# A nanobody against the putative regulator pdtaR

Target, the putative transcriptional regulatory protein pdtaR of Novipirellula aureliae (possibly a single domain): MLPTTCSLRILIADDEQDIREYFERLLPRLGHHLIGQAADGVELLELVERDPPDLIITDVMMPRLDGIQAVEKIAKQYSVPIIMISSLDRPSALPNQFIIDYLVKPFGAAELDAAIKRSASPPHRE

Starting nanobody: QVQLVESGGGLVQPGRSLRLSCAASGYTISGEPMAWYRQAPGKQRELVASIFSLGLTKYADSVKGRFTISRDNGKNTVYLQMNSLKPEDTAVYYCNVIIDDYWGQGTQVTVSS

Folding the sequences together gives this model.
């Protein structure tokens, strides 16, 4: 049967070309639209200002402006959920209320899909 | 029809090496992100290693430095070289085409004295 899933407009940021290519190919397969990709936090900020997304997926470690710094700037003006990705272990506390998930590399397509689906649901206790 | 056939598993003693192969048919793996997963009895399937379009590789912390993912485009085959095997590496190992989500049937690796 045809899935009834929320199609999100997603921006991604990662300084590794292979990872940006991975998202470009994978996100449409998951039912989403990649509206832009950035190689660093400065480019990410520019893309968000130009065309605000439904979701941001960003690497922590990037040149010029890292993902944490970029997210902090974005959060001042936009209410966009953010998934962080990194080769580093998940921190005990996430630094920003809009960071709704943190995926440690390497992660699979199923893990990514699950994290994106969580971003489409309001967080609260049930 | 896409098929991924894993081979090279077996019973080995701790500290030994195995090389797993994943031969693809009906699908060209050149330039495709590929992965190896493993699943031990009673555990969730876990990602072990990935190789991306331009050759970037990523590894789970538990295997980093011991396992190497590679591919031979001429044989349309992805490999997992597993060195310094430990009992905790015991699992069924699966080859995966990441983008199109094809899976092999798996090959058993058992590390036991």
């Amino acid at each position: 049967m045809l899935p009834t899933t929320c199609s999100l407009r997603i921006l991604i940021a990662d300084d590794e070309q292979d990872i940006r290519e991975y998202f470009e190919r994978l996100l449409p397969r998951l039912g989403h639209h990649l509206i832009g990709q950035a190689a660093d936090g400065v480019e990410l900020l520019e893309l968000v200002e130009r065309d605000p997304p439904d979701l941001i997926i960003t690497d922590v470690m990037m040149p010029r402006l890292d993902g944490i710094q970029a997210v902090e700037k974005i959060a001042k003006q936009y209410s966009v959920p953010i998934i962080m990705i990194s080769s580093l272990d998940r921190p005990s506390a996430l630094p920003n209320q809009f960071i709704i998930d943190y995926l440690v590399k390497p992660f699979g397509a199923a893990e990514l899909d699950a994290a994106i689906k969580r971003s489409a649901s309001p967080p609260h206790r049930e | 029809q896409v098929q991924l056939v894993e081979s090279g598993g077996g019973l080995v003693q701790p500290g030994r090496s195995l090389r797993l192969s994943c031969a693809a048919s009906g699908y060209t793996i050149s330039g495709e992100p590929m992965a190896w997963y493993r699943q031990a009895p009673g555990k969730q399937r876990e990602l072990v290693a990935s190789i991306f379009s331009l050759g970037l590789t990523k590894y789970a912390d538990s295997v980093k430095g011991r396992f190497t993912i590679s591919r031979d485009n001429g044989k349309n085959t992805v490999y997992l070289q597993m060195n310094s095997l430990k009992p905790e590496d015991t699992a069924v190992y699966y080859c995966n085409v990441i983008i199109d989500d094809y899976w092999g049937q798996g090959t058993q690796v058992t590390v036991s004295s």

Residues are numbered sequentially along each chain, with no antibody numbering scheme. The target's site combines a helical face running from Gln17 to Arg29 with nearby loop residues, including Glu16, Pro106 and Phe107. The nanobody's CDR2 loop lies over the acidic end of that face, while CDR1 and CDR3 reach toward the target's Arg25 and Arg29.

The structures and binding effects described here may be plausible, but all are computed and none is measured. Each round makes one substitution in the nanobody and compares it with the reference, the best design up to that point.

## CDR2 and the acidic patch

Round 1. What does arginine in place of Leu54 do?

Result: The substitution is predicted to be beneficial, and Arg54 enters the reference. Leucine rests against the target's Gln17 and Asp18, with a backbone hydrogen bond to Asp18. Arginine keeps these contacts and adds salt bridges to Asp18 and Glu21, so the gain probably comes from bringing positive charge to an acidic surface. Elsewhere in the nanobody, Pro33 meets the target's Tyr22 and Ser53 loses its backbone bond to Asp18.

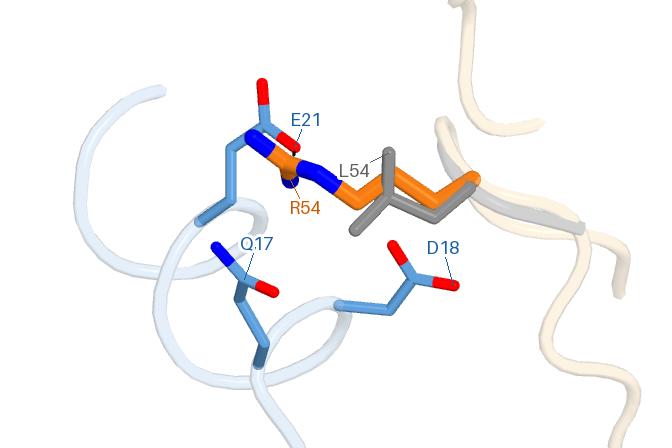
Arginine (orange) in place of Leu54 (gray), with the target's Gln17, Asp18 and Glu21 in blue. These views use one predicted model apiece and draw its polar contacts as dashes; the text counts only contacts that most of the models share.

Round 2. How does asparagine in place of Ser53 fare?

Result: The prediction is deleterious, so serine stays. Serine only grazes the target's Asp18 and Glu21, whereas asparagine forms a hydrogen bond to Glu21. The contacts do not explain the loss, but they show that an added hydrogen bond need not improve a design.

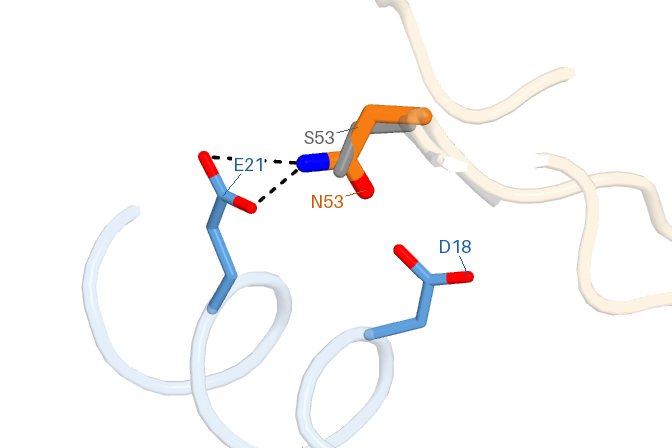
Asparagine in place of Ser53, near the target's Asp18 and Glu21.

Round 3. What follows from phenylalanine in place of Leu56?

Result: It is predicted to be strongly deleterious. Leucine nestles against the target's Glu16, Asp18 and Ile19 and bonds to Asp18 through its backbone. The variant cannot be placed reliably on the target, perhaps because a rigid ring fails to fit where leucine does.

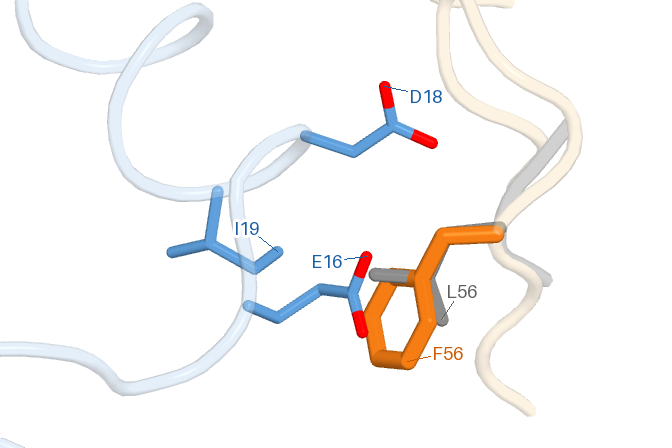
Phenylalanine in place of Leu56, with the target's Glu16, Asp18 and Ile19.

Round 4. What about phenylalanine in place of Arg54?

Result: A strongly deleterious effect is predicted, and no dependable binding arrangement emerges. Phenylalanine cannot reproduce arginine's salt bridges to the target's Asp18 and Glu21. Yet uncharged leucine sits here in the starting design, so the ring's shape probably matters too.

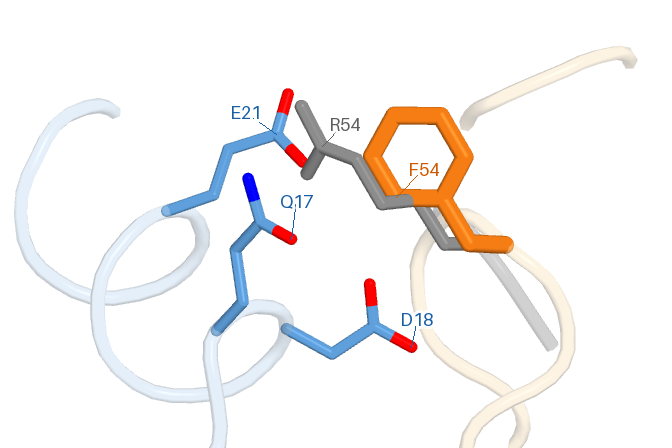
Phenylalanine in place of Arg54, overlaid on the reference pose beside the target's Gln17, Asp18 and Glu21.

## CDR3 and CDR1 along the helix

Round 5. What is the effect of leucine in place of Ile99, in CDR3?

Result: This swap is predicted to be deleterious. Isoleucine lies against the target's Tyr22, Arg25 and Leu26. Leucine touches the same residues and reaches Arg29, but the nanobody's Pro33 loses contact with Tyr22. Moving the side chain's branch point may subtly change how the loops sit on the helix.

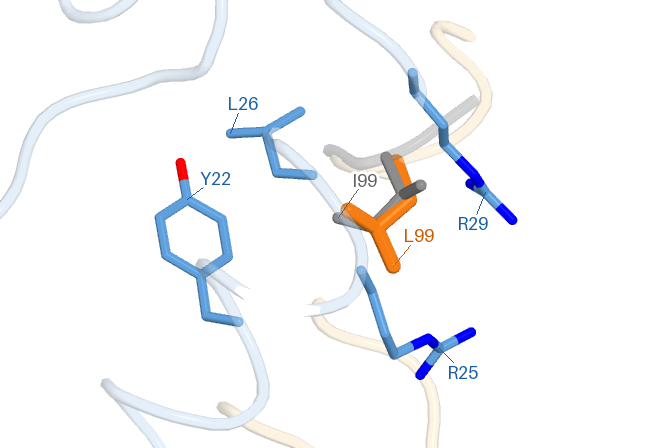
Leucine in place of Ile99, with the target's Tyr22, Arg25, Leu26 and Arg29.

Round 6. How does the design respond to leucine in place of Pro33, in CDR1?

Result: Leucine is predicted to be deleterious here. Both residues lean on the target's Tyr22, but the variant loses the contact between its Ile99 and that ring, along with the salt bridge from its Lys58 to the target's Glu16. Proline's compact ring may help hold the surrounding loops in position.

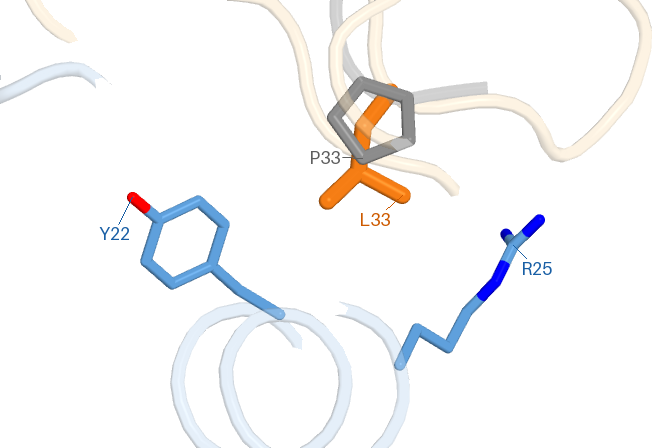
Leucine in place of Pro33, beside the target's Tyr22 and Arg25.

## CDR2 from Asp18 to Pro106

Round 7. What happens with tyrosine in place of Arg54?

Result: The substitution is predicted to be strongly deleterious, and the modelled complex is too uncertain to read. Tyrosine's hydroxyl could in principle bond to the target's Asp18 or Glu21, but it appears to be no substitute for a flexible, charged side chain.

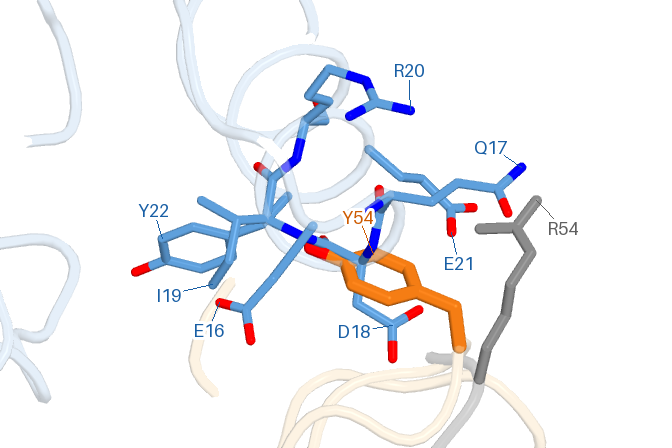
Tyrosine in place of Arg54, overlaid on the reference pose beside target residues Glu16 through Tyr22.

Round 8. What does leucine in place of Ser50 bring?

Result: The predicted effect is beneficial, and Leu50 joins Arg54 in the reference. Serine hardly reaches the target's Pro106, while leucine settles against it. This nonpolar contact seems to outweigh the loss of salt bridges from the nanobody's Arg54 to the target's Asp18 and from its Lys58 to the target's Glu16.

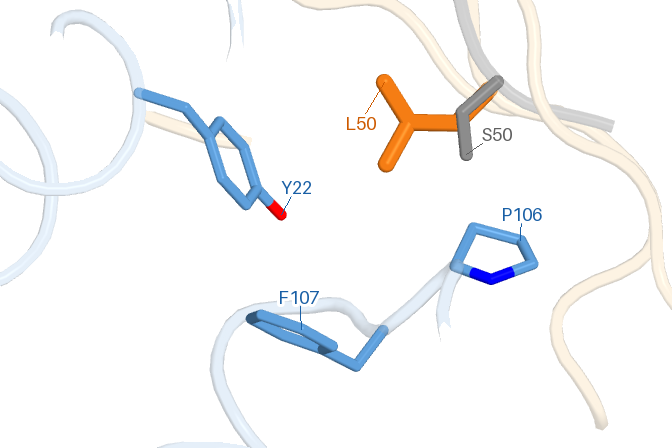
Leucine in place of Ser50, with the target's Tyr22, Pro106 and Phe107.

Round 9. Over in CDR3, what comes of phenylalanine in place of Ile99?

Result: Phenylalanine is predicted to be strongly deleterious. Like isoleucine in the current reference, it touches the target's Tyr22, Arg25, Leu26 and Arg29 and bonds to Arg29 through its backbone. However, the nanobody's Gly31 and Gly55 lose their backbone hydrogen bonds to the target's Arg25 and Asp18, respectively. The larger ring may shift the whole nanobody.

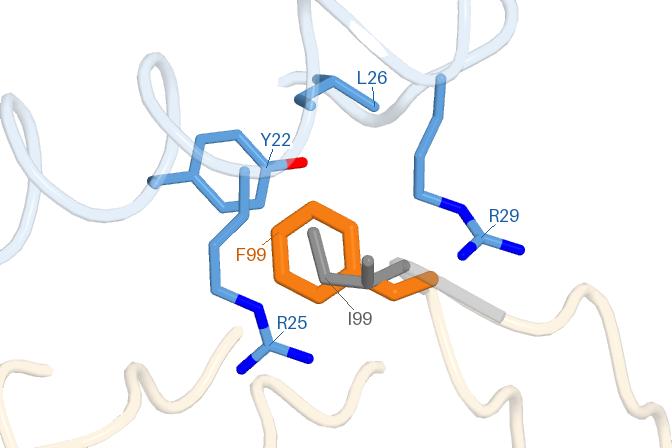
Phenylalanine in place of Ile99, with the target's Tyr22, Arg25, Leu26 and Arg29.

Round 10. How does isoleucine in place of Leu56 compare?

Result: It is predicted to be deleterious. Isoleucine still touches the target's Asp18 but no longer Glu16 or Ile19, and the backbone bonds to Asp18 from nanobody positions 54, 55 and 56 disappear. The salt bridges lost in round 8 return without making up the difference. Branching close to the backbone probably disturbs the loop's fit around Asp18.

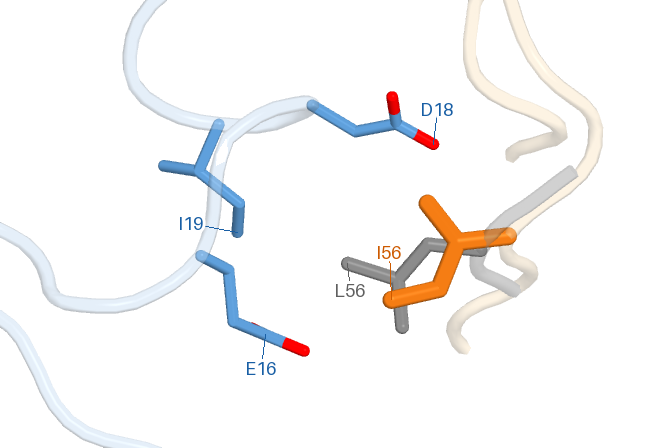
Isoleucine in place of Leu56, with the target's Glu16, Asp18 and Ile19.

Round 11. What changes with tyrosine in place of Phe52?

Result: Tyrosine is predicted to be beneficial and is carried forward with Leu50 and Arg54. Either ring lies against the target's Asp18, Ile19 and Tyr22. The nanobody's Lys58 regains its salt bridge to the target's Glu16, while its Ile99 loses touch with Tyr22. The hydroxyl may suit the partly polar surroundings, but it shows no hydrogen bond to the target, so the cause remains uncertain.

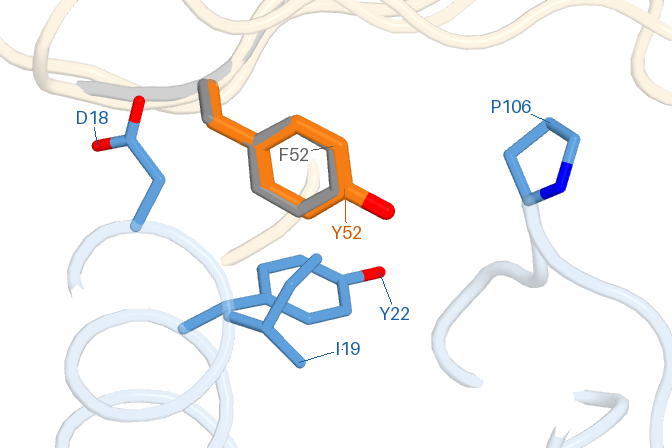
Tyrosine in place of Phe52, with the target's Asp18, Ile19, Tyr22 and Pro106.

Round 12. What is the outcome of tryptophan in place of Leu50?

Result: The prediction is strongly deleterious. Leucine now spans the target's Tyr22 and Pro106. Tryptophan keeps Tyr22 but trades Pro106 for Phe107 and Gly108. The nanobody's Pro33, Gly55 and Lys58 also lose their links to the target's Tyr22, Asp18 and Glu16, respectively. The space seems to suit a medium side chain and be overfilled by this one.

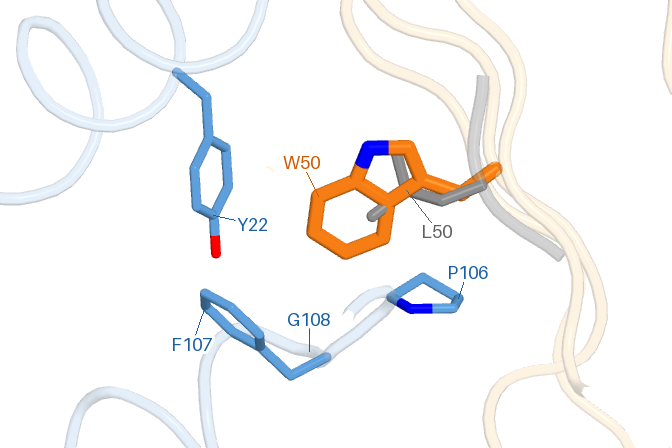
Tryptophan in place of Leu50, with the target's Tyr22, Pro106, Phe107 and Gly108.

Round 13. What does asparagine in place of Arg54 do?

Result: This is predicted to be strongly deleterious, leaving no trustworthy model of the complex. Asparagine is short and uncharged. It cannot supply arginine's salt bridge to the target's Glu21, and probably offers less nonpolar surface to Gln17 and Asp18 than arginine or leucine.

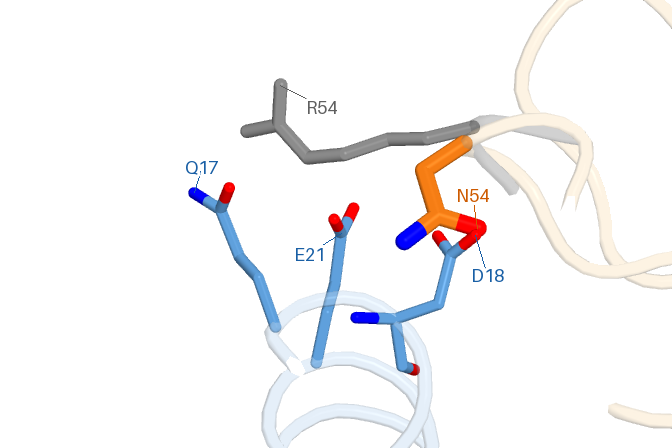
Asparagine in place of Arg54, overlaid on the reference pose beside the target's Gln17, Asp18 and Glu21.

## Around the edges of CDR1 and CDR2

Round 14. How does glutamine in place of Gly31, in CDR1, fare?

Result: The substitution is predicted to be neutral, and glycine stays. Both residues form a hydrogen bond to the target's Arg25 through the backbone, which may explain why adding a side chain matters little.

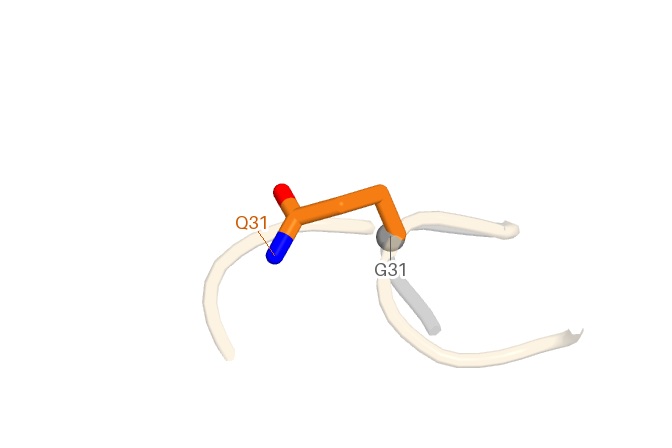
Glutamine in place of Gly31, with no target residue near enough to be drawn.

Round 15. What follows from glycine in place of Ser53?

Result: A neutral effect is predicted, so the reference keeps serine. Serine skims the target's Asp18, Glu21 and Arg25, and glycine only Asp18. The nanobody's Arg54 gains packing against the target's Glu21, while its Ile99 replaces its Leu50 against Tyr22. Taken with the asparagine variant, this suggests that smallness matters more here than hydrogen bonding.

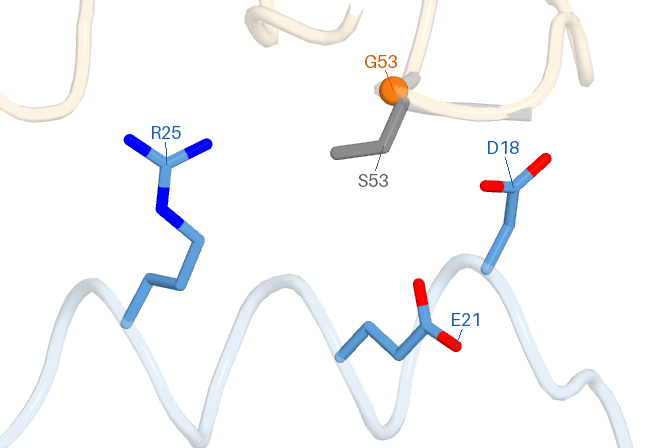
Glycine in place of Ser53, near the target's Asp18, Glu21 and Arg25.

Round 16. What happens with lysine in place of Arg54?

Result: Lysine is predicted to be neutral, and arginine is retained. Lysine loses contact with the target's Gln17 but preserves the packing and backbone bond at Asp18 and the salt bridge to Glu21. Among other shifts, the nanobody's Tyr37 meets the target's Glu111, and its Ser53 bonds to Asp18. Either long, positive side chain appears to serve.

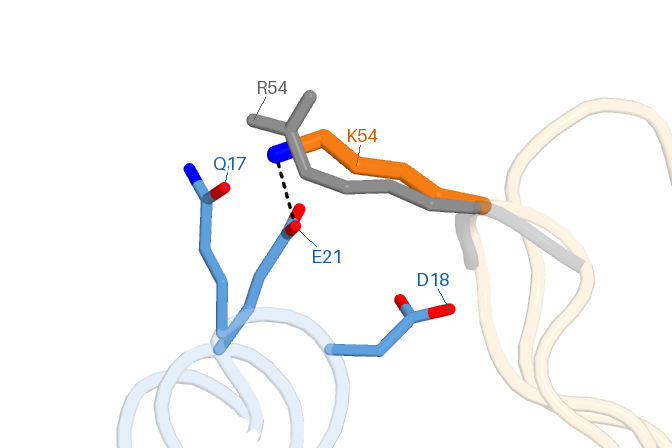
Lysine in place of Arg54, with the target's Gln17, Asp18 and Glu21.

Round 17. What is the effect of threonine in place of Tyr59?

Result: It comes out neutral in the prediction and is not adopted. Either residue merely brushes the target's Lys105 and Pro106, so little seems to depend on this side chain. The salt bridge from the nanobody's Lys58 to the target's Glu16 drops out at no evident cost.

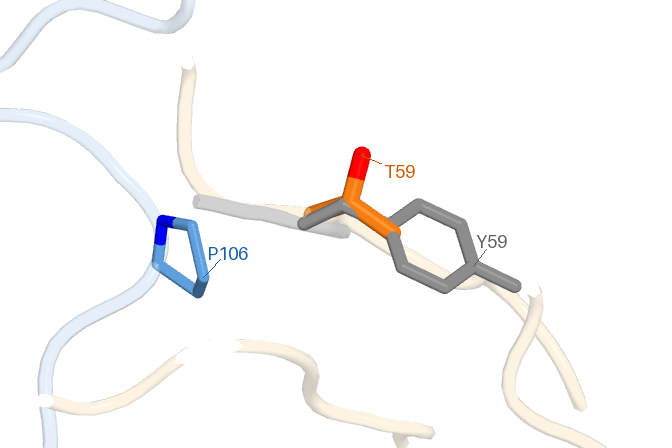
Threonine in place of Tyr59, near the target's Pro106.

Round 18. How does valine in place of Arg54 compare?

Result: Valine is predicted to be strongly deleterious, and its complex cannot be modelled with confidence. It has neither the charge nor the reach to pair with the target's Glu21. Unlike the original leucine, it also branches next to the backbone, which may hinder the loop's approach to Asp18.

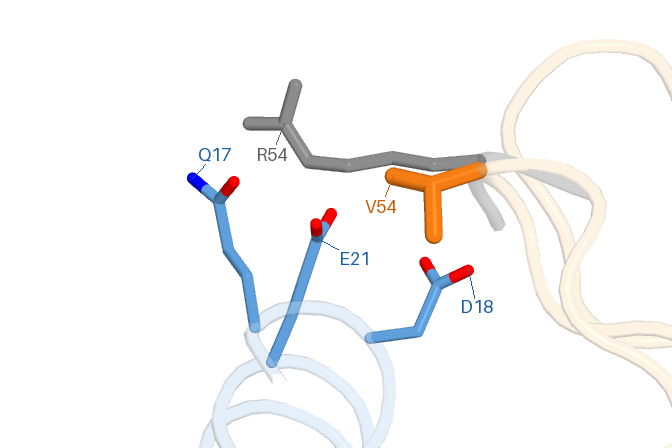
Valine in place of Arg54, overlaid on the reference pose beside the target's Gln17, Asp18 and Glu21.

Round 19. What comes of lysine in place of Gly55?

Result: The predicted effect is neutral, so glycine remains. Lysine keeps the backbone hydrogen bond to the target's Asp18 but forms no salt bridge of its own. The nanobody's Arg54 exchanges its backbone bond to Asp18 for a salt bridge, and its Lys58 lets go of the target's Glu16. Extra positive charge seems to add little without a partner.

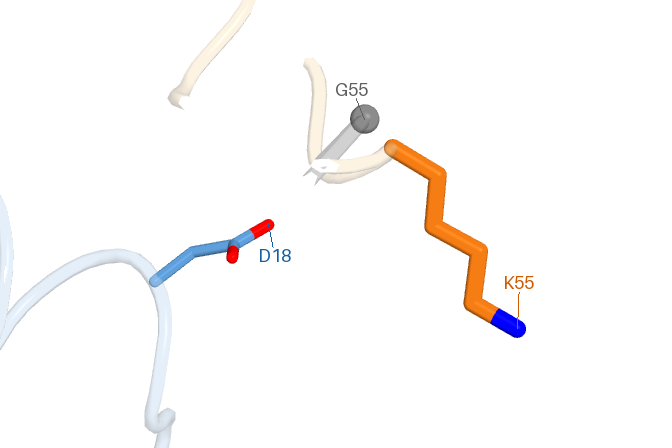
Lysine in place of Gly55, beside the target's Asp18.

## The resulting interface

The best design is the one from round 11, carrying Leu50, Tyr52 and Arg54. It is predicted to be far better than the starting nanobody, with a confidently modelled interface.

Its sequence: QVQLVESGGGLVQPGRSLRLSCAASGYTISGEPMAWYRQAPGKQRELVALIYSRGLTKYADSVKGRFTISRDNGKNTVYLQMNSLKPEDTAVYYCNVIIDDYWGQGTQVTVSS

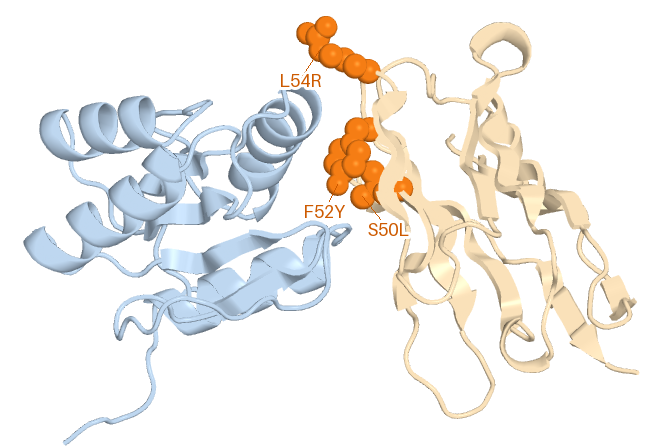
The whole final complex, with the target in pale blue, the nanobody in pale orange and the side chains that differ from the start as orange spheres.

## What this target wants from a binder

At the target's acidic patch, the predictions favor arginine or lysine at nanobody position 54, within reach of Glu21. They also favor a CDR2 backbone that hydrogen bonds to the target's Asp18, with leucine at 56 and a small residue at 53.

Around the target's Ile19, Tyr22, Leu26 and Pro106, they favor closely fitted, largely nonpolar side chains: proline at nanobody position 33, leucine at 50, tyrosine at 52 and isoleucine at 99. The nanobody's Glu32 and Asp100 pair with the target's Arg25 and Arg29, and its Leu47 and Ile98 add packing, though none of these four is varied. Positions 31, 55 and 59 tolerate the substitutions tried, and the salt bridge from the nanobody's Lys58 to the target's Glu16 comes and goes without tracking the outcome.

The predictions argue against aromatic rings at 54, 56 and 99, tryptophan at 50, and asparagine or valine at 54. Even exchanging leucine and isoleucine at 56 or 99 is predicted to be deleterious, so side-chain shape appears to matter as much as hydrophobicity.